Q: The target is a putative restriction endonuclease domain-containing protein from Cyanobacteriota: MVTQLQSPDKSNIIYPDDNGEPMSDNTEQFRLIVWLKENLELLFANVANVFVAGNLLWYPVEGNNKISQAPDAMVVFGRPKGYRGSYQQWNEDNIAPQVVFEIWSPGNRLTPMIQKFKFYERYGVEEYYLFDPQTLELTGWQRVEEELEAIEQIDGWISPRLGVRFGLSETGLEMFGPSGEPFVSFVELAQLIQQAETRAQQAELRVQQAEEQVQQAESLLEQERSRSQALELRLREMGIDPNEL

The starting binder is a nanobody, numbered sequentially: QVQLQESGGGLVQAGGSLRLSCTTSGFTFSTLYMSWFRQAPGEEREFVGEIYIVLDVPRYADSVKGRFTISRDNAKNTFYLQMNSLKTEDTAVYYCARSNRGRQGRSAEGADPWGQGTQVTVSS

Computed backbone of the complex, before any changes:
């Protein structure tokens, strides 16, 4: 008897963590999803109420496990970090993800992509960005009232929610944090850290050398003051006024 | 109703300093950006700087970078513009504005609401 599905006990509905679709179709798509998610995570690492996820199933409607999407990356302002099997919006103060990214792949079909756009528009996404790595095209939409409207000039656009600037180069998508720092791979980040540590060590050595020179100069000045004072005293003991020489 | 009020303007000699304040008298549930603009007589409003609230990151027009600093006090719902090394070219009415949109270029488009402004006059 299936009357439990009609009961007010909402714990009887299963919300799967996996919809049976691959996380990515190719190595380039996967690389871009990882690059996006990790840089967004880093950008907001010290802001406790910003949740970042990649390929997490989002259920916007309680009681209906057939309404779902898994954005390649999403950012949720107003929700804490931490583990989720899926993003069940009714357990998240009913807050929808505000920013969503999709990385287009050759396996994508027009009908599912139209369904994704309609889903994001319907369920309150404020900013939707779609990047095609084959054509190097970035398309963005921003919510105006109840509709997602196309962003006419995406190159140089600053995401209102993220503070991130988008750029397009001959090699693809570029993104820059609010301070102008570029989104980088993990390897690039490690190299930048090593370079910064090397420069810091060199600066510390220069400071140490300068401090040693100052100490030496101050020691020499004190020696000359002491010598001058001793000579003045000796001259006066001999009956000579140093001011008359 | 969201209202913005600038204060702290006045007359100052070149090389001097002033701190402007922008306070809200209304309720706002979220504000992503707060901006400072200025307007000299007969000119369009010029971007001075803004702050991205979520990460507390300021950005400045090239003409004021290094001399002006934007900060905020969340407890008082107040934003500040600290102006140092003032020049006669800084003479203007200064406005604060709220925006829920990032700046594409440094125009006043999309900033709403605005305060009434505060006069800053820098004498030589």
């Amino acid at each position: 008897m299936v009357t439990q599905l009609q009961s007010p006990d909402k714990s009887n509905i299963i919300y799967p963590d996996d919809n049976g679709e691959p996380m990515s179709d190719n190595t380039e798509q996967f690389r871009l999803i990882v690059w996006l998610k990790e840089n967004l995570e880093l950008l907001f690492a010290n802001v406790a109420n910003v949740f970042v996820a990649g390929n997490l199933l989002w259920y916007p409607v309680e009681g209906n496990n057939k309404i779902s999407q898994a954005p390649d990356a999403m950012v949720v302002f107003g929700r804490p970090k931490g583990y989720r099997g899926s993003y069940q919006q009714w357990n998240e103060d009913n807050i929808a993800p505000q920013v969503v990214f999709e990385i287009w792949s050759p396996g994508n079909r027009l009908t599912p992509m139209i369904q994704k756009f309609k889903f994001y528009e319907r369920y309150g996404v404020e900013e939707y960005y779609l990047f095609d790595p084959q054509t190097l095209e970035l398309t963005g939409w921003q919510r105006v009232e109840e509709e997602l409207e196309a962003i006419e000039q995406i190159d140089g656009w600053i995401s209102p929610r993220l503070g991130v600037r988008f750029g397009l180069s001959e090699t693809g998508l570029e993104m820059f944090g609010p301070s102008g720092e570029p989104f980088v791979s993990f390897v690039e980040l490690a190299q930048l850290i090593q370079q910064a540590e090397t420069r810091a060590q060199q600066a510390e050595l220069r400071v140490q050398q300068a401090e040693e020179q100052v100490q030496q100069a101050e020691s020499l000045l004190e020696q000359e003051r002491s010598r001058s004072q001793a000579l003045e005293l000796r001259l006066r003991e001999m009956g000579i006024d140093p001011n008359e020489l | 109703q969201v209202q913005l009020q600038e204060s702290g303007g006045g007359l100052v000699q070149a090389g001097g300093s002033l701190r402007l304040s922008c306070t809200t008298s209304g309720f706002t549930f979220s504000t992503l950006y707060m901006s400072w603009f200025r307007q000299a007589p007969g000119e369009e409003r010029e971007f001075v700087g803004e702050i991205y609230i979520v990460l507390d990151v300021p950005r400045y027009a090239d003409s004021v970078k290094g001399r002006f600093t934007i900060s905020r006090d969340n407890a008082k719902n107040t934003f500040y513009l600290q102006m140092n090394s003032l020049k006669t070219e800084d003479t203007a009415v200064y406005y604060c504005a709220r925006s829920n949109r990032g700046r594409q270029g440094r125009s006043a488009e999309g900033a709403d609401p605005w305060g009434q402004g505060t006069q800053v006059t820098v004498s030589s």

A: All structures and binding outcomes here are a model's predictions, not measurements.

Q: What does glycine 105 to glutamate do in the binder's CDR3?

A: Predicted affinity rises, and this variant becomes the template, the design that further mutations build on. Gly105 has no lasting contact, whereas Glu105 rests against the target's Ile158. The loop also gains hydrogen bonds to the target: Gly102's backbone to Gln142, Arg103's backbone to that of Ile158, and Gln104 to the Gln153 backbone. Replacing a flexible glycine may help settle CDR3.

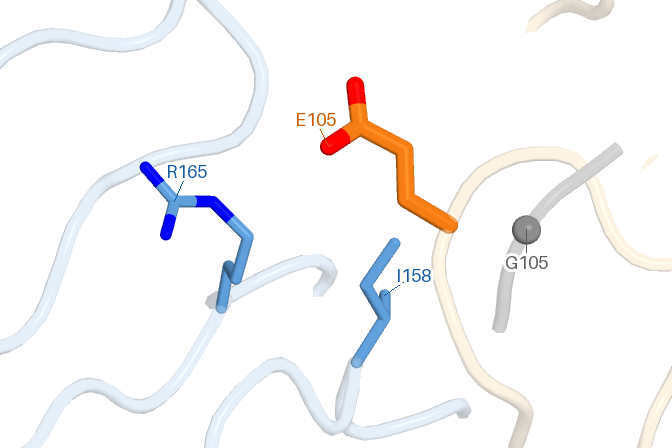
Glycine 105 to glutamate, with the old residue gray, the new one orange, and target Ile158 and Arg165 blue. Only one of the repeated predictions is pictured each time, with dashes for its possible hydrogen bonds; a bond that most other predictions lack is treated as absent in the text.

Q: What about tyrosine 52 to tryptophan, in CDR2?

A: This variant is far less likely to bind, by the model. Tyr52 lies against the target's Phe44, Arg161, Leu162, Gly163 and Pro178, and hydrogen-bonds to the backbone of Arg161 and Leu162. With tryptophan, the binder cannot be placed reliably. The larger ring probably fits poorly, and it lacks the hydroxyl.

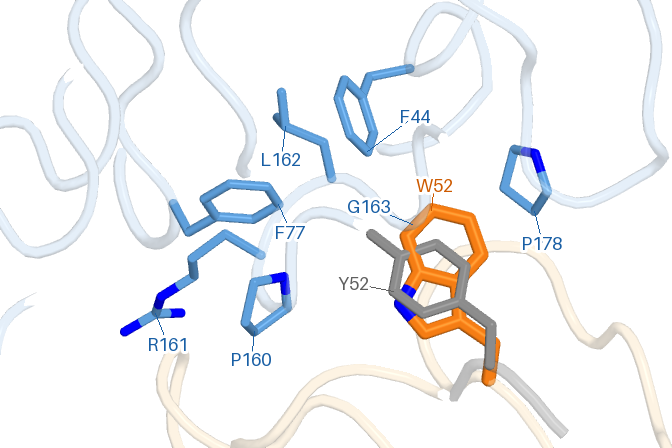
Tyrosine 52 to tryptophan, with target residues including Phe44, Arg161 and Leu162.

Q: And leucine 55 to isoleucine, in the same loop?

A: Predicted binding is greatly reduced. Leu55 meets the target's Leu43, Phe44 and Pro178. Isoleucine loses Leu43, and the binder's Gln104 parts from target Gly156. Both side chains are hydrophobic and equal in size, so the position of the branch seems to matter.

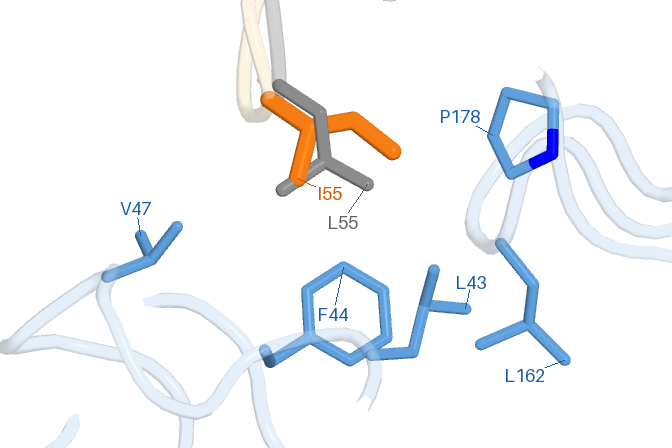
Leucine 55 to isoleucine, beside target Leu43, Phe44 and Pro178.

Q: How does tyrosine 52 to phenylalanine fare?

A: It is far inferior by the score. The ring still touches target Leu162, Gly163 and Pro178, but the backbone hydrogen bonds go, along with the Phe44 and Arg161 contacts. The binder's Val54 also loses target Phe77. Only the hydroxyl is removed, which suggests that it anchors the loop.

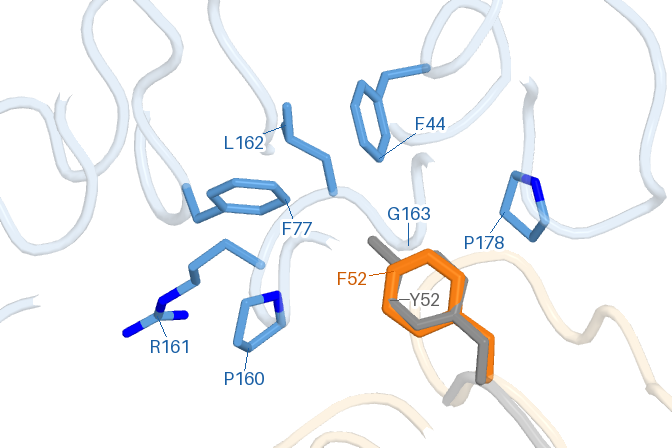
Tyrosine 52 to phenylalanine, near target Arg161, Leu162, Gly163 and Pro178.

Q: In CDR3, what follows from arginine 103 to aspartate?

A: Predicted binding is essentially unchanged, and the template keeps arginine. Aspartate loses the backbone pairing with target Ile158. The bonds to target Gln142 and Gln153 also go, as does Tyr52's contact with Phe44. However, the binder's Gln104 now lies against Trp157 and Ile158 and bonds to the latter's backbone, which may compensate.

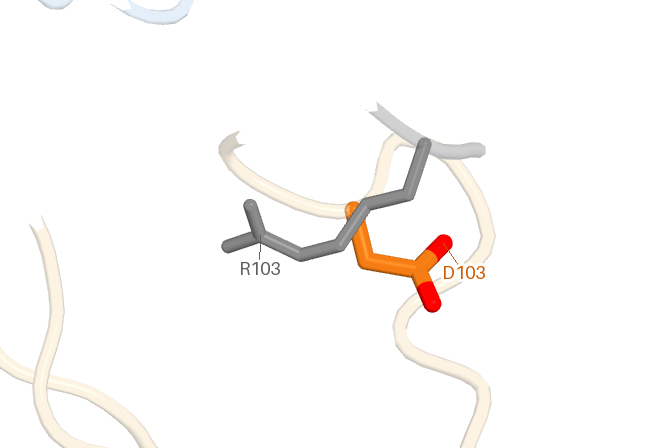
Arginine 103 to aspartate, with the old binder laid onto the new pose and no target residue close enough to draw.

Q: What happens with tyrosine 52 to serine?

A: Predicted affinity falls steeply. The model finds no dependable arrangement for the complex. Serine has a hydroxyl, but is presumably too short to reach the backbone of target Arg161 and Leu162 or to fill the ring's space.

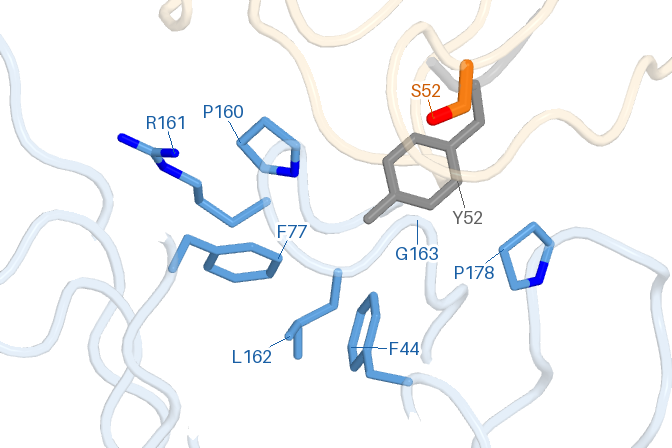
Tyrosine 52 to serine, laid onto the template's pose near target Phe44, Arg161 and Leu162.

Q: And tyrosine 33 to tryptophan, in CDR1?

A: Predicted binding is greatly improved, and Trp33 joins Glu105 in the template. Tyr33 touches the target's Pro160 and bonds to the Ser159 backbone. Tryptophan spreads across Ile158, Pro160 and Gly163 and bonds to the Pro160 backbone instead. Its broader ring probably buries more nonpolar surface while still supplying a hydrogen-bond donor.

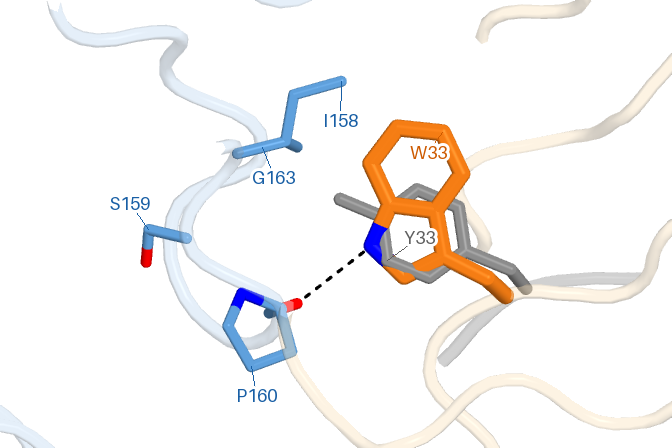
Tyrosine 33 to tryptophan, with target Ile158, Ser159, Pro160 and Gly163.

Q: What does glycine 102 to proline do in CDR3?

A: The mutation is predicted to be damaging. Proline trades the backbone bond to target Gln142 for contact with Ile158 and Pro160. The binder's Arg101 and Gln104 gain contacts too, but Leu32 leaves Pro160, and the bonds from Arg103 to Ile158 and Gln104 to Gln153 disappear. Proline's rigid backbone may reshape the loop.

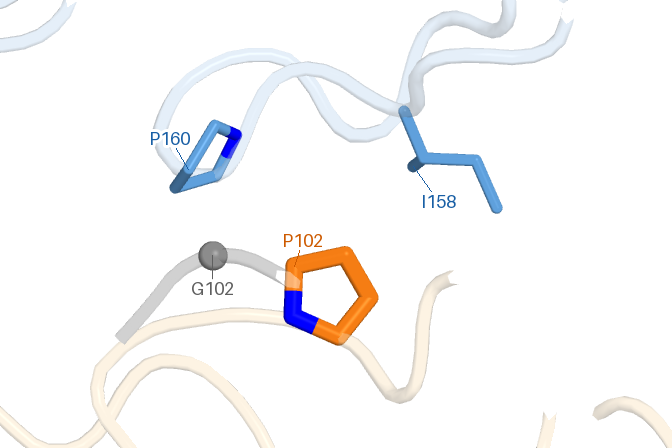
Glycine 102 to proline, with the old binder laid onto the new pose beside target Ile158 and Pro160.

Q: How about valine 57 to lysine, in CDR2?

A: By the model, binding becomes much less likely. Val57 sits against the target's Pro178 and Ser179, while the lysine variant has no trustworthy placement. A long, charged side chain plausibly suits this spot less than a compact, nonpolar one.

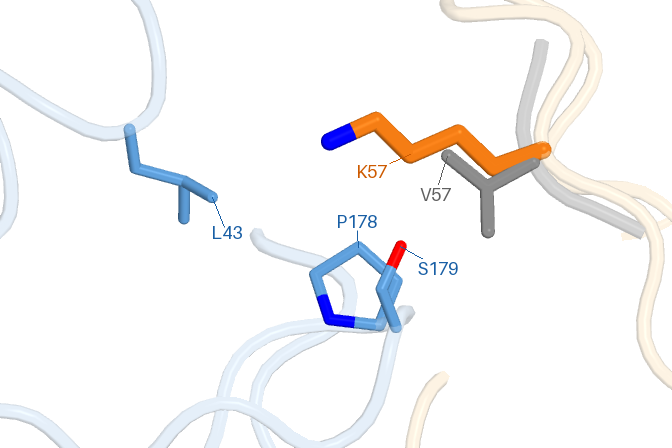
Valine 57 to lysine, laid onto the template's pose near target Leu43, Pro178 and Ser179.

Q: And serine 30 to aspartate, in CDR1?

A: This variant is superior by the score, so Asp30 enters the template. Neither residue touches the target consistently, and the contacts do not explain the gain.

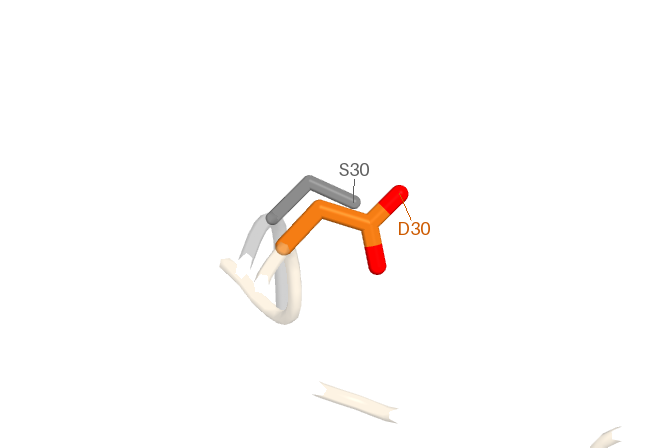
Serine 30 to aspartate, with no target residue near enough to draw.

Q: What comes of glycine 102 to methionine?

A: Predicted affinity falls. Methionine reaches target Gln142 and Val144 but gives up the backbone bond to Gln142. New contacts form, including a salt bridge from the binder's Asp30 to target Arg161, yet Leu32 and Trp33 no longer rest on Pro160, and Arg103 loses its pairing with Ile158. As with proline, a side chain here seems to disturb contacts nearby.

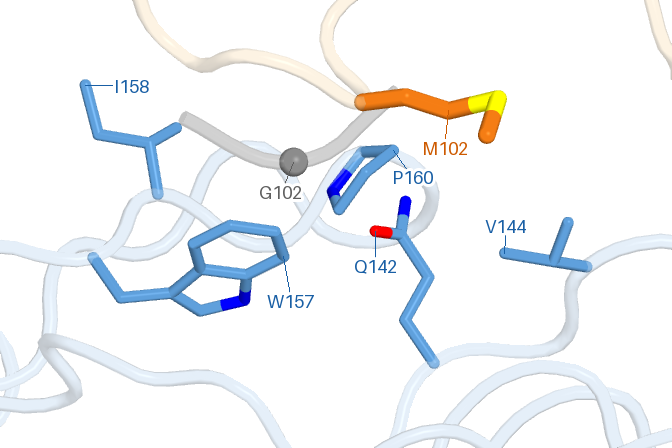
Glycine 102 to methionine, with target residues including Gln142, Val144 and Pro160.

Q: Next to it, what about arginine 101 to asparagine?

A: It is predicted to be tolerated, with no real gain, so Arg101 stays. Arginine only grazes target Gln142, Val144 and Pro160, and asparagine brushes Gln142 and Pro160. Neither appears to contribute much.

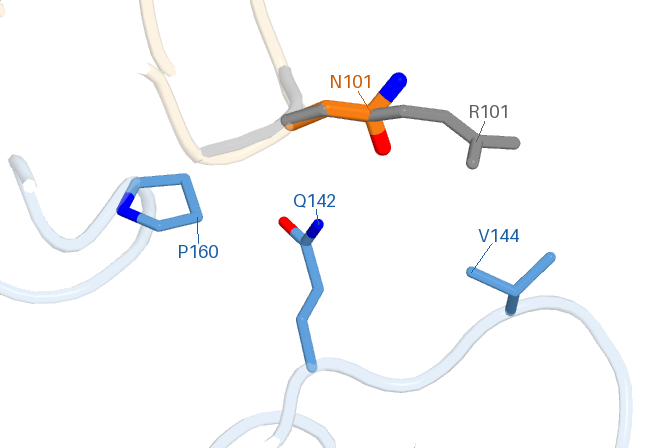
Arginine 101 to asparagine, near target Gln142, Val144 and Pro160.

Q: How does leucine 32 to valine fare in CDR1?

A: Predicted binding is sharply reduced. Leu32 nestles against the target's Pro160 and Arg161, whereas valine only skims Pro160. The shorter side chain probably cannot span the gap.

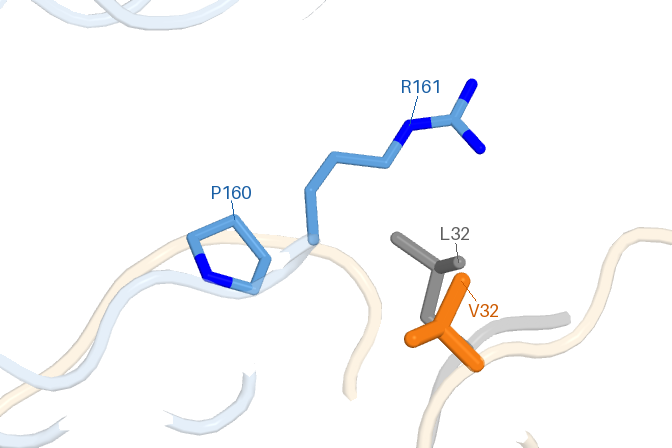
Leucine 32 to valine, beside target Pro160 and Arg161.

Q: And leucine 32 to methionine?

A: Predicted affinity holds about level, and the template retains leucine. Methionine preserves the contacts with target Pro160 and Arg161. Taken with valine, this suggests that the position needs a nonpolar side chain with enough reach.

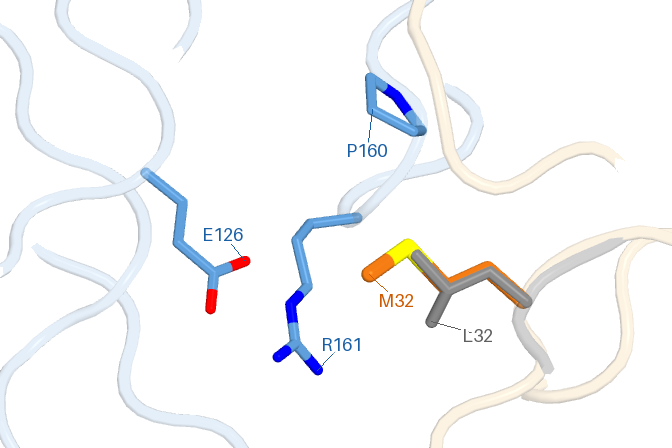
Leucine 32 to methionine, with target Glu126, Pro160 and Arg161.

Q: What does arginine 103 to glutamate do?

A: The variant is inferior by the score. Glutamate loses the backbone pairing with target Ile158 and only brushes Trp157. The binder's Phe29 gains target Phe77 and Gly78, and Asp30 forms a salt bridge with Arg161, but Leu32 and Trp33 slip off Pro160 and Gly102 loses its bond to Gln142. Aspartate is tolerated in an earlier template, so these shifts seem a likelier cause than negative charge alone.

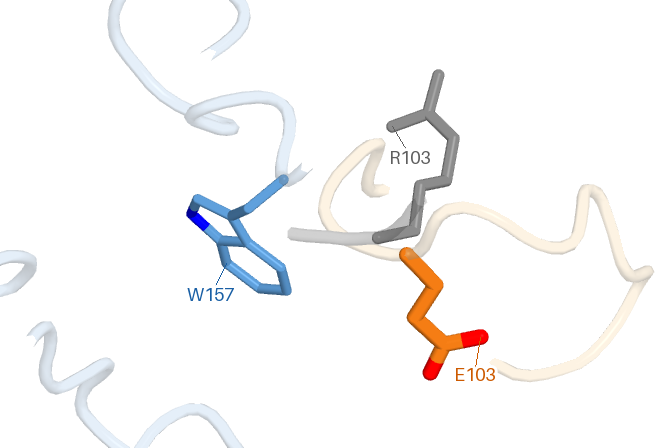
Arginine 103 to glutamate, near target Trp157.

Q: Which design is best overall?

A: It combines glycine 105 to glutamate, tyrosine 33 to tryptophan and serine 30 to aspartate. It is far superior to the start by the score, and its interface is predicted with confidence.

Its sequence is: QVQLQESGGGLVQAGGSLRLSCTTSGFTFDTLWMSWFRQAPGEEREFVGEIYIVLDVPRYADSVKGRFTISRDNAKNTFYLQMNSLKTEDTAVYYCARSNRGRQERSAEGADPWGQGTQVTVSS

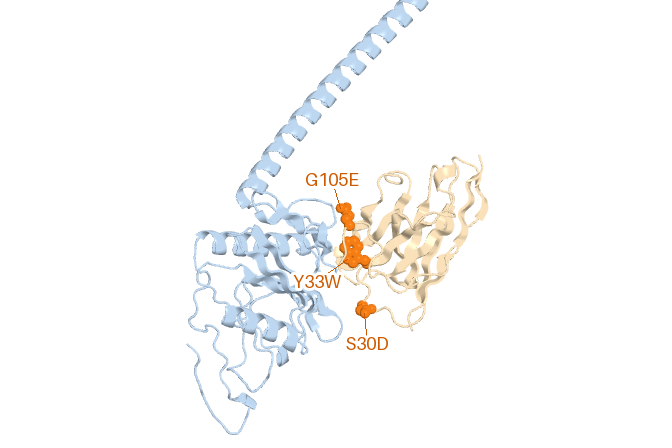
The whole final complex, with the target pale blue, the binder pale orange, and the mutated side chains as orange spheres.

Q: What does this target want from a binder?

A: The predictions favor close nonpolar contact combined with hydrogen bonds to the target's backbone, especially from Ile158 to Gly163. In CDR1, that means tryptophan at 33 and leucine or methionine at 32, around target Pro160. Aspartate is preferred to serine at 30, for unclear reasons.

In CDR2, they favor both the ring and the hydroxyl of Tyr52, with Leu55 and Val57 covering target Leu43, Phe44 and Pro178. The binder's Val54 also meets a hydrophobic patch, though no variant tests it. In CDR3, they favor glycine at 102 and glutamate at 105, with the loop bonded to the target's Ile158 backbone.

The changes to avoid, by the model, are replacing Tyr52, shortening Leu32, moving the branch of Leu55, and putting lysine at 57, proline or methionine at 102, or glutamate at 103.